# Fitting a nanobody to the aromatic face of a CULT domain

A surface rich in tryptophan and tyrosine, interspersed with polar and charged side chains, poses a double problem: a binder has to cover broad rings without depriving the neighbouring polar groups of partners. The target here, a CULT domain-containing protein from a Deltaproteobacteria bacterium, presents such a surface to a nanobody. All structures and outcomes below are computed predictions that have not been tested experimentally.

Target sequence: MLREDAQQAGGATRADADPVWRCASCGAEVARARDRIPLDGAATRAFVNPEGIEYVVAGFSEAAGCSEVSDPSPYWSWFPGCSWQVSLCRSCSAHLGWRFSGAARFYGLIVDRLTAP

Starting nanobody: QVQLVESGGGLVQAGGSLRLSCAASGRTLSTYDVGWFRQAQGKEREFVATILSPDGSTYYTNSVKGRFTISRDDATNTVYLQMNSLKPEDTAIYYCAAGEGYGYQGGVDAEEYSYWGQGTQVTVSS

Here is the predicted structure of the unmutated complex.
């Protein structure tokens, strides 16, 4: 009798390997792909501050690899009804975005400071 | 246009303290976001602390939180960085920076700052 070849190992779907977004500076895990959420119905939102810096932001419901380093502030918040806190990479302190709270609770993370799964 | 001059750096043993000063001329700092950044040899410039113009909110990078304090004295047009419990890892050139951003989104990115001092060296020996 000839041997049978296994066509799939591990039992996981390719998406179920728990793909993660990582800090572009240090490679640490920041957020799971499964926690990605739309922002105002879009995959990303772009914001430009008065200094002309553009932040292209992706939404996440959770980002365990971030630490917040400020109190919540409503000042000039991009999302009505929400206060923001600066979120840094927990491992290397790179600025990754903001945690929003109030009317909604989510992370807005700067896409070009992350590595997509 | 604002000109910034840092002072107060030097050599200190681990566990020691230093206070850095950022004296401004040309314009008052009270209308600027003011930040401290540092650059260790062979590394990119990193955020240390900021004090925002609108409400005086302060933010600190993870590794200095609880040890460093940023403050502003409007009467002398000076921003300070009090550095306590210094570690060898704090060794770097420290830069003061000022930006006209009205505190948008935290003031933690160097690109938010248009005016920079020339830096002051802090060396922490073990």
């Amino acid at each position: 009798m000839l041997r049978e070849d296994a066509q799939q190992a591990g039992g996981a779907t390719r998406a179920d390997a728990d793909p993660v977004w990582r800090c572009a500076s240090c490679g640490a895990e920041v957020a799971r792909a499964r926690d990605r959420i739309p922002l105002d119905g879009a995959a990303t939102r772009a914001f430009v501050n008065p200094e002309g810096i553009e932040y292209v932001v992706a939404g996440f419901s959770e980002a365990a690899g971030c630490s917040e380093v400020s109190d919540p502030s409503p000042y000039w918040s991009w999302f009505p009804g929400c206060s923001w806190q600066v979120s840094l990479c927990r491992s290397c302190s790179a600025h990754l975005g903001w945690r929003f709270s109030g009317a909604a609770r989510f992370y807005g993370l700067i896409v070009d400071r992350l590595t997509a799964p | 246009q604002v000109q910034l001059v840092e002072s107060g750096g030097g050599l200190v043993q681990a566990g020691g303290s230093l206070r850095l000063s950022c004296a401004a001329s040309g314009r008052t700092l009270s209308t600027y976001d003011v930040g401290w950044f540092r650059q260790a040899q062979g590394k990119e410039r990193e955020f240390v602390a900021t004090i925002l113009s609108p409400d005086g909110s302060t933010y600190y990078t993870n590794s200095v939180k609880g040890r460093f304090t940023i403050s502003r004295d409007d009467a002398t047009n000076t921003v300070y960085l009090q550095m306590n419990s210094l570690k060898p890892e704090d060794t770097a050139i420290y830069y003061c920076a000022a930006g006209e951003g009205y505190g948008y989104q935290g003031g933690v990115d160097a690109e938010e700052y248009s005016y920079w001092g020339q830096g002051t060296q802090v060396t922490v020996s073990s």

Residues are numbered sequentially along each chain, without an antibody numbering scheme. Each round mutates the parent sequence, the best nanobody so far, and is judged against it.

## 1. V108Y

V108, in the binder's CDR3, rests against target V86 and H95. With tyrosine here, predicted binding is far weaker, and valine stays. No reliable binding arrangement emerges, possibly because the ring is too large for the space that valine fills.

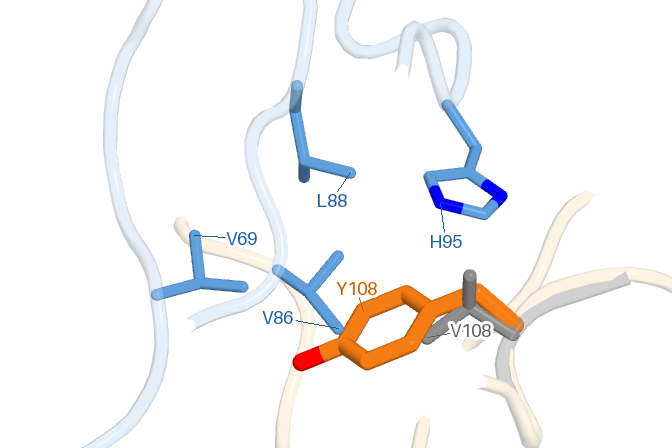
V108Y, with the old side chain in gray, the new one in orange, and target V69, V86, L88 and H95 in blue. Throughout, dashed lines are the polar contacts of just the one model drawn; the text counts only contacts that most of the models share.

## 2. Y104R

Arginine replaces a CDR3 tyrosine that lies against target P50 and W76. The predicted effect is positive, and Y104R enters the parent sequence. R104 only skims the surface, but binder Q105 gains contacts with target W84 and F100 and a hydrogen bond to the backbone of target W78. The benefit may therefore come from a better-seated neighbour.

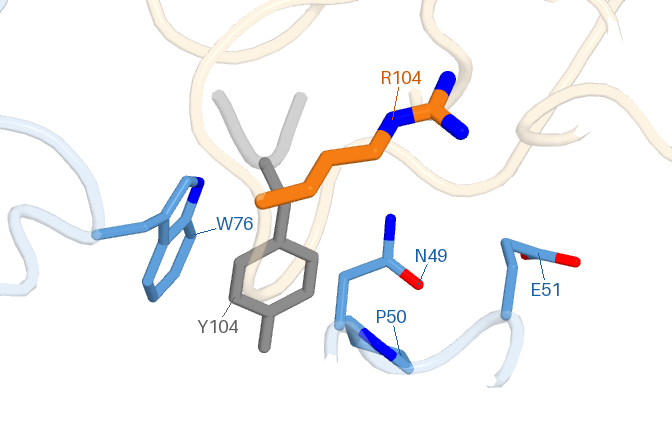
Y104R beside target N49, P50, E51 and W76.

## 3. R104P and Q105P

Prolines replace two CDR3 residues: the loosely engaged R104, and Q105, which nestles among target S77, W78, W84, W98 and F100. Predicted binding is much weaker, so neither is kept. P104 meets target W76 and W78, while P105 lies against target Y55, H95 and W98. Binder T61, N62 and E112 lose hydrogen bonds, suggesting that the stiffened loop disturbs the wider interface.

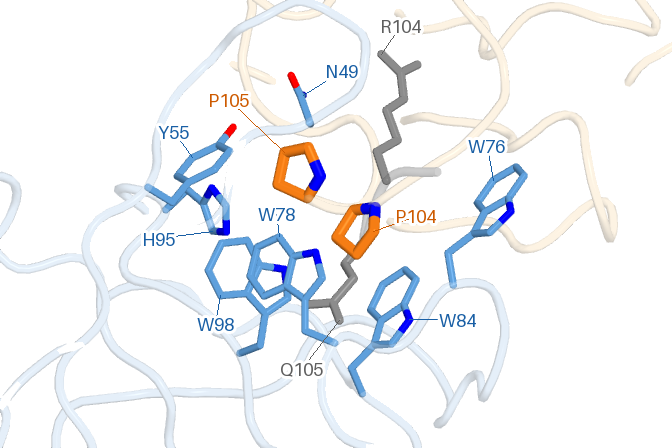
R104P and Q105P among target Y55, W76, W78, H95 and W98.

## 4. L52I

L52, in CDR2, only grazes target W84. Changing it to isoleucine leaves predicted binding about the same, and the parent sequence stands. I52 makes equally faint contact, probably because moving the branch point adds no reach.

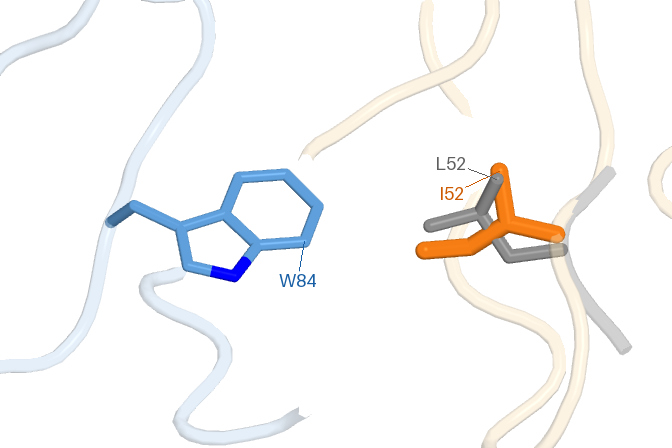
L52I next to target W84.

## 5. L52F

The same leucine, at the edge of target W84, now becomes phenylalanine. Predicted binding is stronger, and the mutation is carried forward. F52 lies against target Y75, W76 and W84, its broad ring apparently bridging a gap that leucine and isoleucine leave open. Binder P54 also reaches target W76, and binder R104 forms a salt bridge with target E51, although binder Y59 loses target V86.

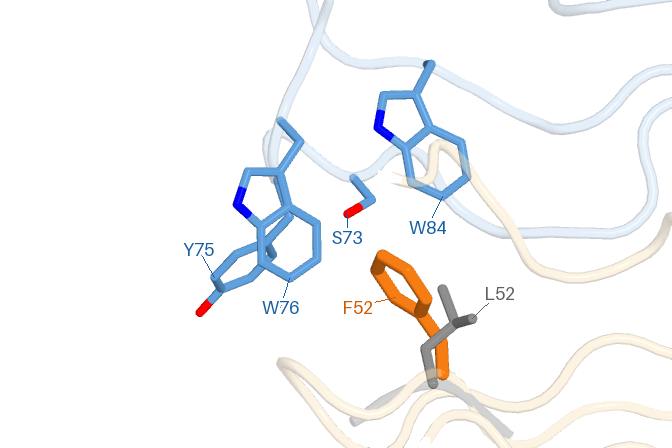
L52F with target S73, Y75, W76 and W84.

## 6. Y59V

Y59, in CDR2, covers target S70 and W84. Valine has a negative predicted effect and is not retained. It contacts target V69, S70 and V86 but misses W84, while binder F52 and P54 lose some aromatic contacts. A ring at 59 may help hold CDR2 in position.

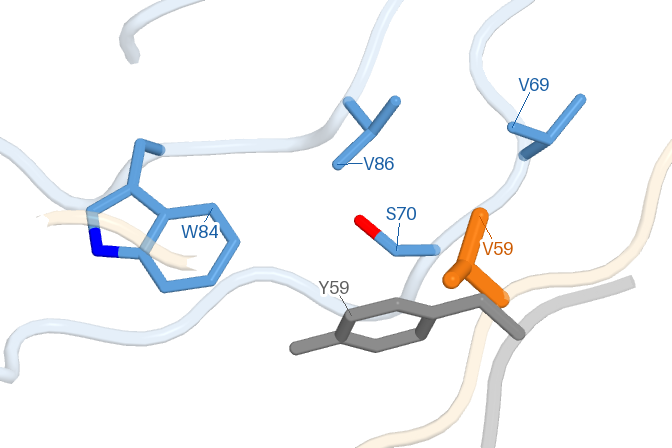
Y59V near target V69, S70, W84 and V86.

## 7. R104M

Methionine replaces the CDR3 arginine that now pairs with target E51. The predicted effect is strongly negative, so arginine remains. M104 settles among target W76, S77, W78, W84, W98 and F100, and binder Q105 loses its hold on target W78. The long, nonpolar side chain probably competes with its neighbour for one pocket, besides giving up the salt bridge.

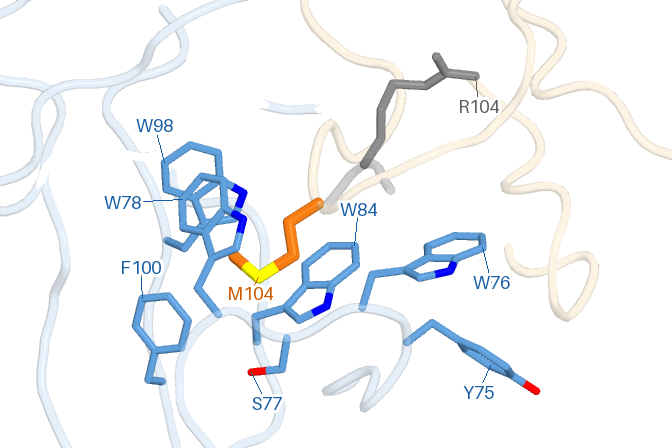
R104M among target W76, W78, W84, W98 and F100.

## 8. D55E and D109E

Binder D55, in CDR2, touches target Y75. D109, in CDR3, hydrogen-bonds to target Y55 and H95 and forms a salt bridge with target R113. Lengthening both to glutamate makes predicted binding far weaker, and the pair is dropped. The variant has no dependable placement. Since charge is preserved, side-chain length likely matters at one or both positions.

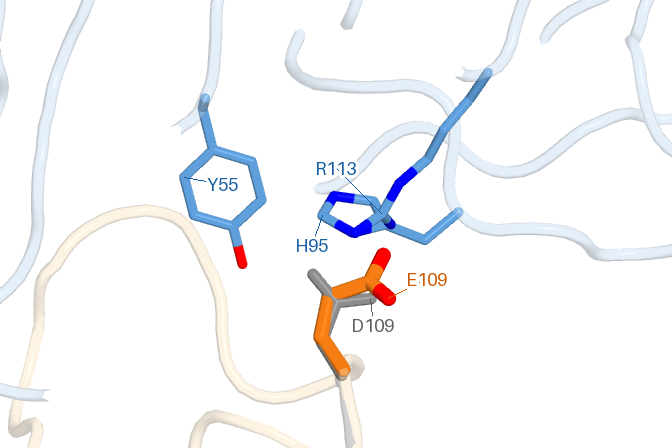
D109E, overlaid on the parent's pose, with target Y55, H95 and R113.

## 9. R104L and S114Y

Both of these CDR3 residues engage target E51, R104 by a salt bridge and S114 by a hydrogen bond. Much weaker predicted binding follows their replacement, and the parent sequence is unchanged. The complex is too uncertain to interpret. Loss of the glutamate's partners is a plausible cause, though the two mutations cannot be separated.

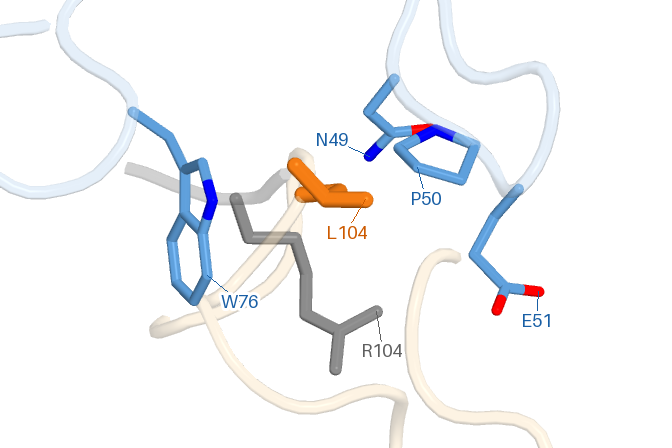
R104L, placed on the parent's pose, near target N49, P50, E51 and W76.

## 10. R104V and Q105L

In CDR3, R104 pairs with target E51, while Q105 occupies the aromatic pocket and hydrogen-bonds to the backbone of target W78. The combined predicted effect is roughly neutral, and neither mutation is adopted. V104 makes little contact. L105 fits against target W76, W78, W84, W98 and F100 and keeps the backbone hydrogen bond to W98, so nonpolar packing may offset the lost polar interactions.

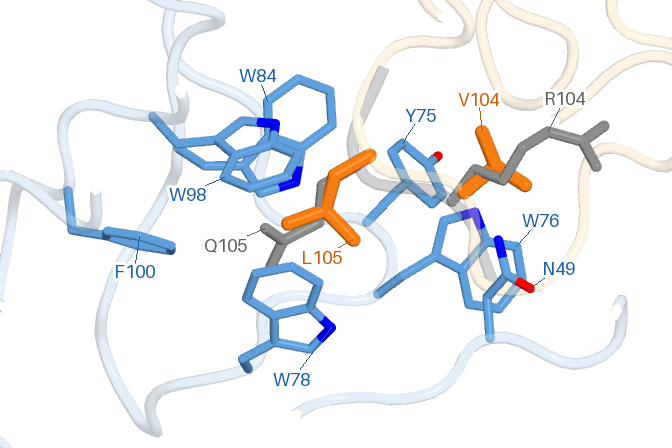
R104V and Q105L with target N49, W76, W78, W84, W98 and F100.

## 11. D55V and G101L

D55 of CDR2 leans on target Y75, and G101 of CDR3 brushes target W76. Making both hydrophobic has a large negative predicted effect, and both revert. With no trustworthy arrangement to inspect, the cause could be the missing aspartate, the loss of glycine's flexibility, or both.

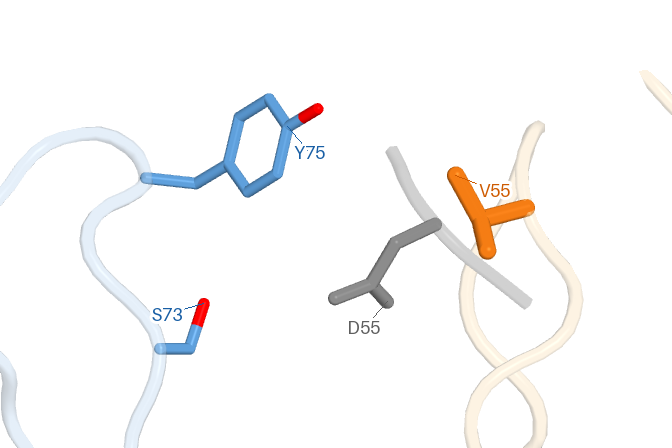
D55V, superposed on the parent's pose, beside target S73 and Y75.

## 12. D55Y and G101F

The same binder positions, next to target Y75 and W76 respectively, receive aromatic rings. Predicted binding is far weaker than for the parent sequence, which is retained. Again no clear binding mode appears. Nearby target rings seem insufficient to make an aromatic substitution useful.

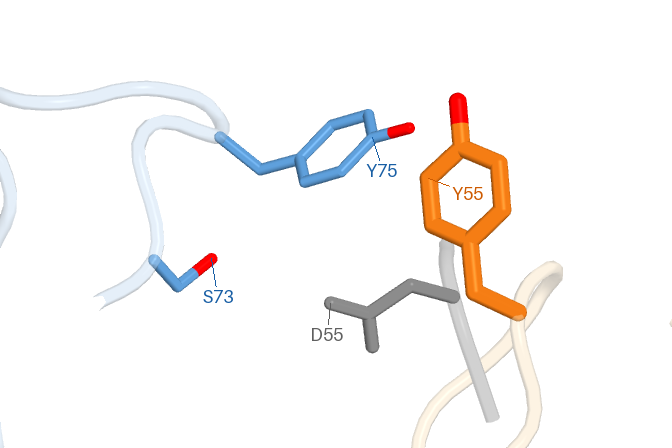
D55Y, laid onto the parent's pose, with target S73 and Y75.

## 13. Y59F

This mutation removes the hydroxyl from the CDR2 tyrosine lying on target S70 and W84. Predicted binding is essentially unchanged, and tyrosine stays. F59 keeps both contacts and adds target V86. Taken with Y59V, this suggests that the ring matters more than the hydroxyl.

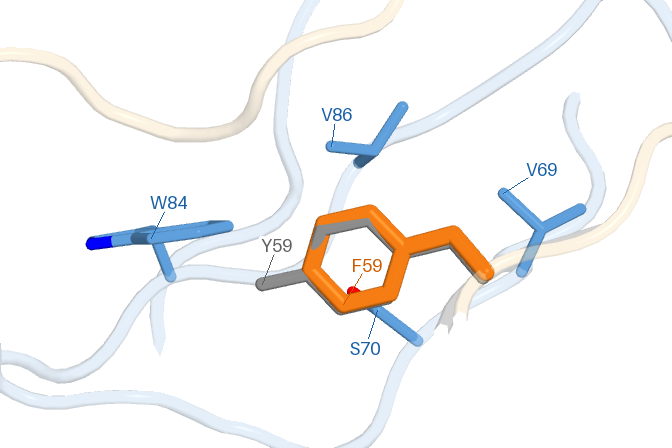
Y59F against target V69, S70, W84 and V86.

## 14. F52S and Y102I

F52 in CDR2 spans target Y75, W76 and W84, while Y102 in CDR3 sits on target P50 and W76. The predicted effect of replacing both rings is strongly negative, and the variant is set aside. S52 has no persistent contact, and I102 only grazes target P50 and E51. Lost aromatic packing is the likely cause, with each mutation's share unknown.

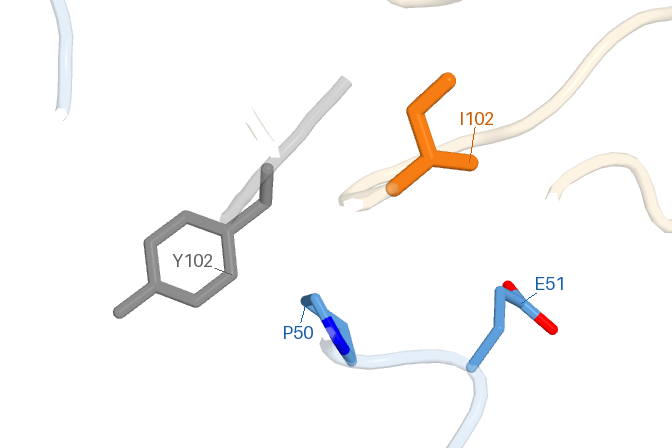
Y102I near target P50 and E51, with the parent nanobody laid onto the new pose.

## 15. Y102N and D109S

Within CDR3, Y102 contacts target P50 and W76, and D109 links target Y55, H95 and R113. Predicted binding becomes much weaker, so neither mutation is kept. N102 makes only faint contact, S109 holds just a hydrogen bond to target R113, and binder R104 loses its salt bridge. The broken polar network probably contributes, although D109S is not tested alone.

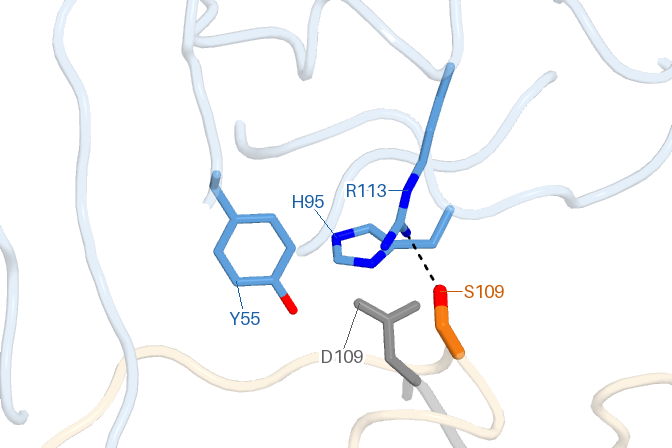
D109S facing target Y55, H95 and R113.

## 16. G101L

The CDR3 glycine that brushes target W76 now changes to leucine by itself. The predicted effect is negative, and glycine remains. L101 touches that tryptophan just as lightly, so contacts do not explain the result. The steeper decline in round 11 suggests that D55V adds a cost there.

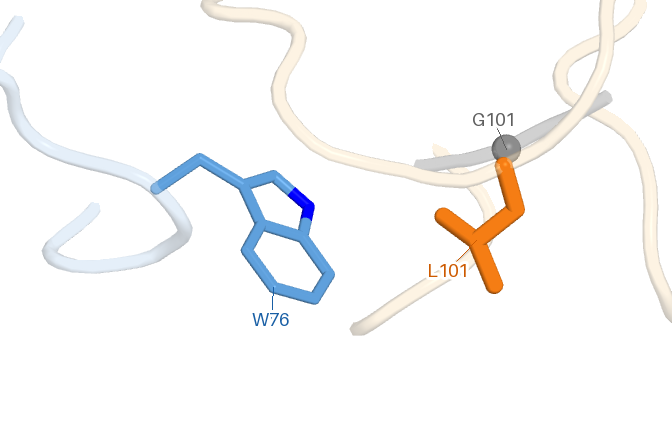
G101L beside target W76.

## 17. F52Y and G106H

F52 in CDR2 contacts target Y75, W76 and W84, while G106 in CDR3 skims target W84 and V86. Together the mutations give weaker predicted binding, and the parent sequence holds. Y52 no longer rests on target W76. H106 meets target W84 and takes over binder Q105's backbone hydrogen bond to target W98. Either the added hydroxyl or a shifted CDR3 could be responsible.

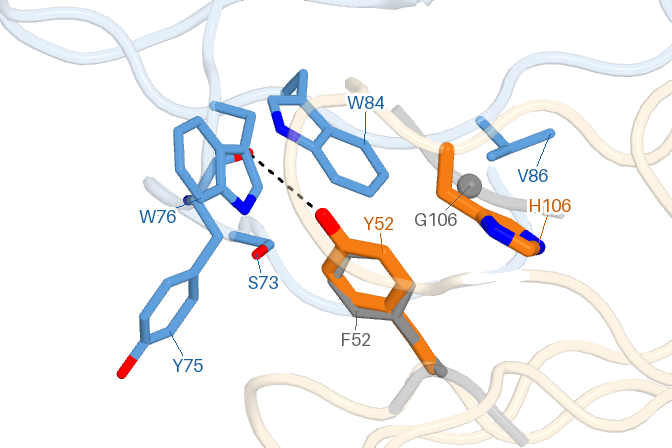
F52Y and G106H with target S73, Y75, W76, W84 and V86.

## 18. Y102G and Q105L

In CDR3, Y102 rests on target P50 and W76, and Q105 sits among target W78, W84, W98 and F100. Predicted binding is stronger, and both mutations are kept. G102 makes little contact, while L105 adds target W76 and preserves the backbone hydrogen bond to target W98. Binder D109 also gains packing against target Y55. Leucine plausibly suits the nonpolar pocket and glycine may let the loop settle, but neither is tested in isolation.

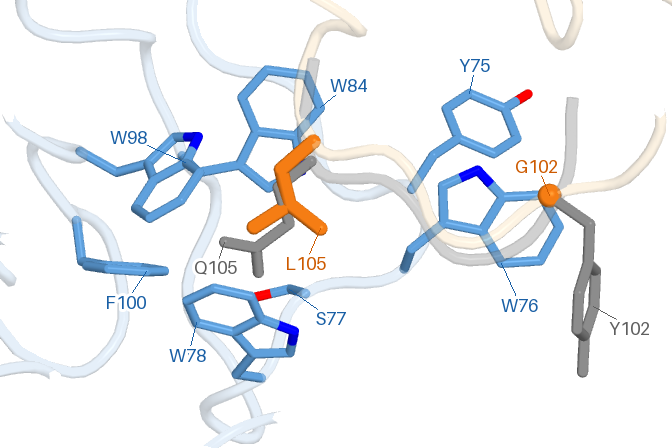
Y102G and Q105L with target Y75, W76, W78, W84, W98 and F100.

## The resulting nanobody

The best design overall carries L52F, Y102G, Y104R and Q105L. Its predicted binding is far stronger than that of the starting nanobody, and its interface is modelled with confidence.

Final sequence: QVQLVESGGGLVQAGGSLRLSCAASGRTLSTYDVGWFRQAQGKEREFVATIFSPDGSTYYTNSVKGRFTISRDDATNTVYLQMNSLKPEDTAIYYCAAGEGGGRLGGVDAEEYSYWGQGTQVTVSS

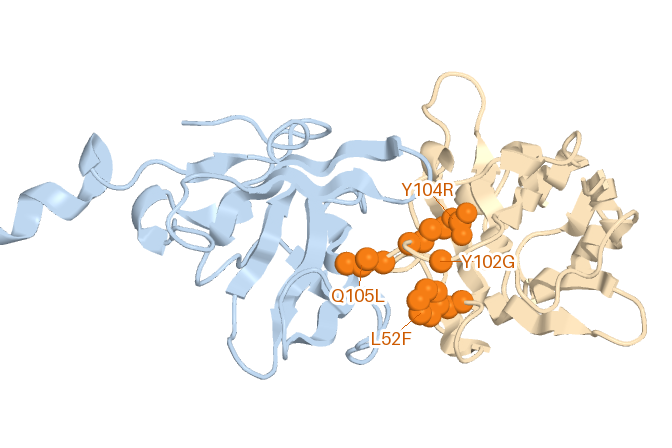
The whole final complex, with the target in pale blue, the binder in pale orange and side chains that differ from the start as orange spheres.

## What this target wants from a binder

The predictions favor nonpolar cover for the target's rings at particular positions. Phenylalanine at binder position 52 spans target Y75, W76 and W84, supported by binder P54 and by tyrosine or phenylalanine at 59. Leucine at 105, favored in combination with glycine at 102, fills the pocket of target W76, W78, W84, W98 and F100. A compact valine at 108 fits against target V86 and H95.

Around this core, the favored design supplies polar partners. Binder D109 links target Y55, H95 and R113, with binder E111 and E112 extending the network, while binder R104 and S114 engage target E51.

The predictions argue against tyrosine at binder position 108, valine at 59, leucine at 101 and methionine at 104. Prolines at 104 and 105 and replacements of binder D55 or D109 also look best avoided, though that evidence comes only from paired mutations. Added hydrophobic bulk appears useful only where it reaches the target without displacing a neighbour.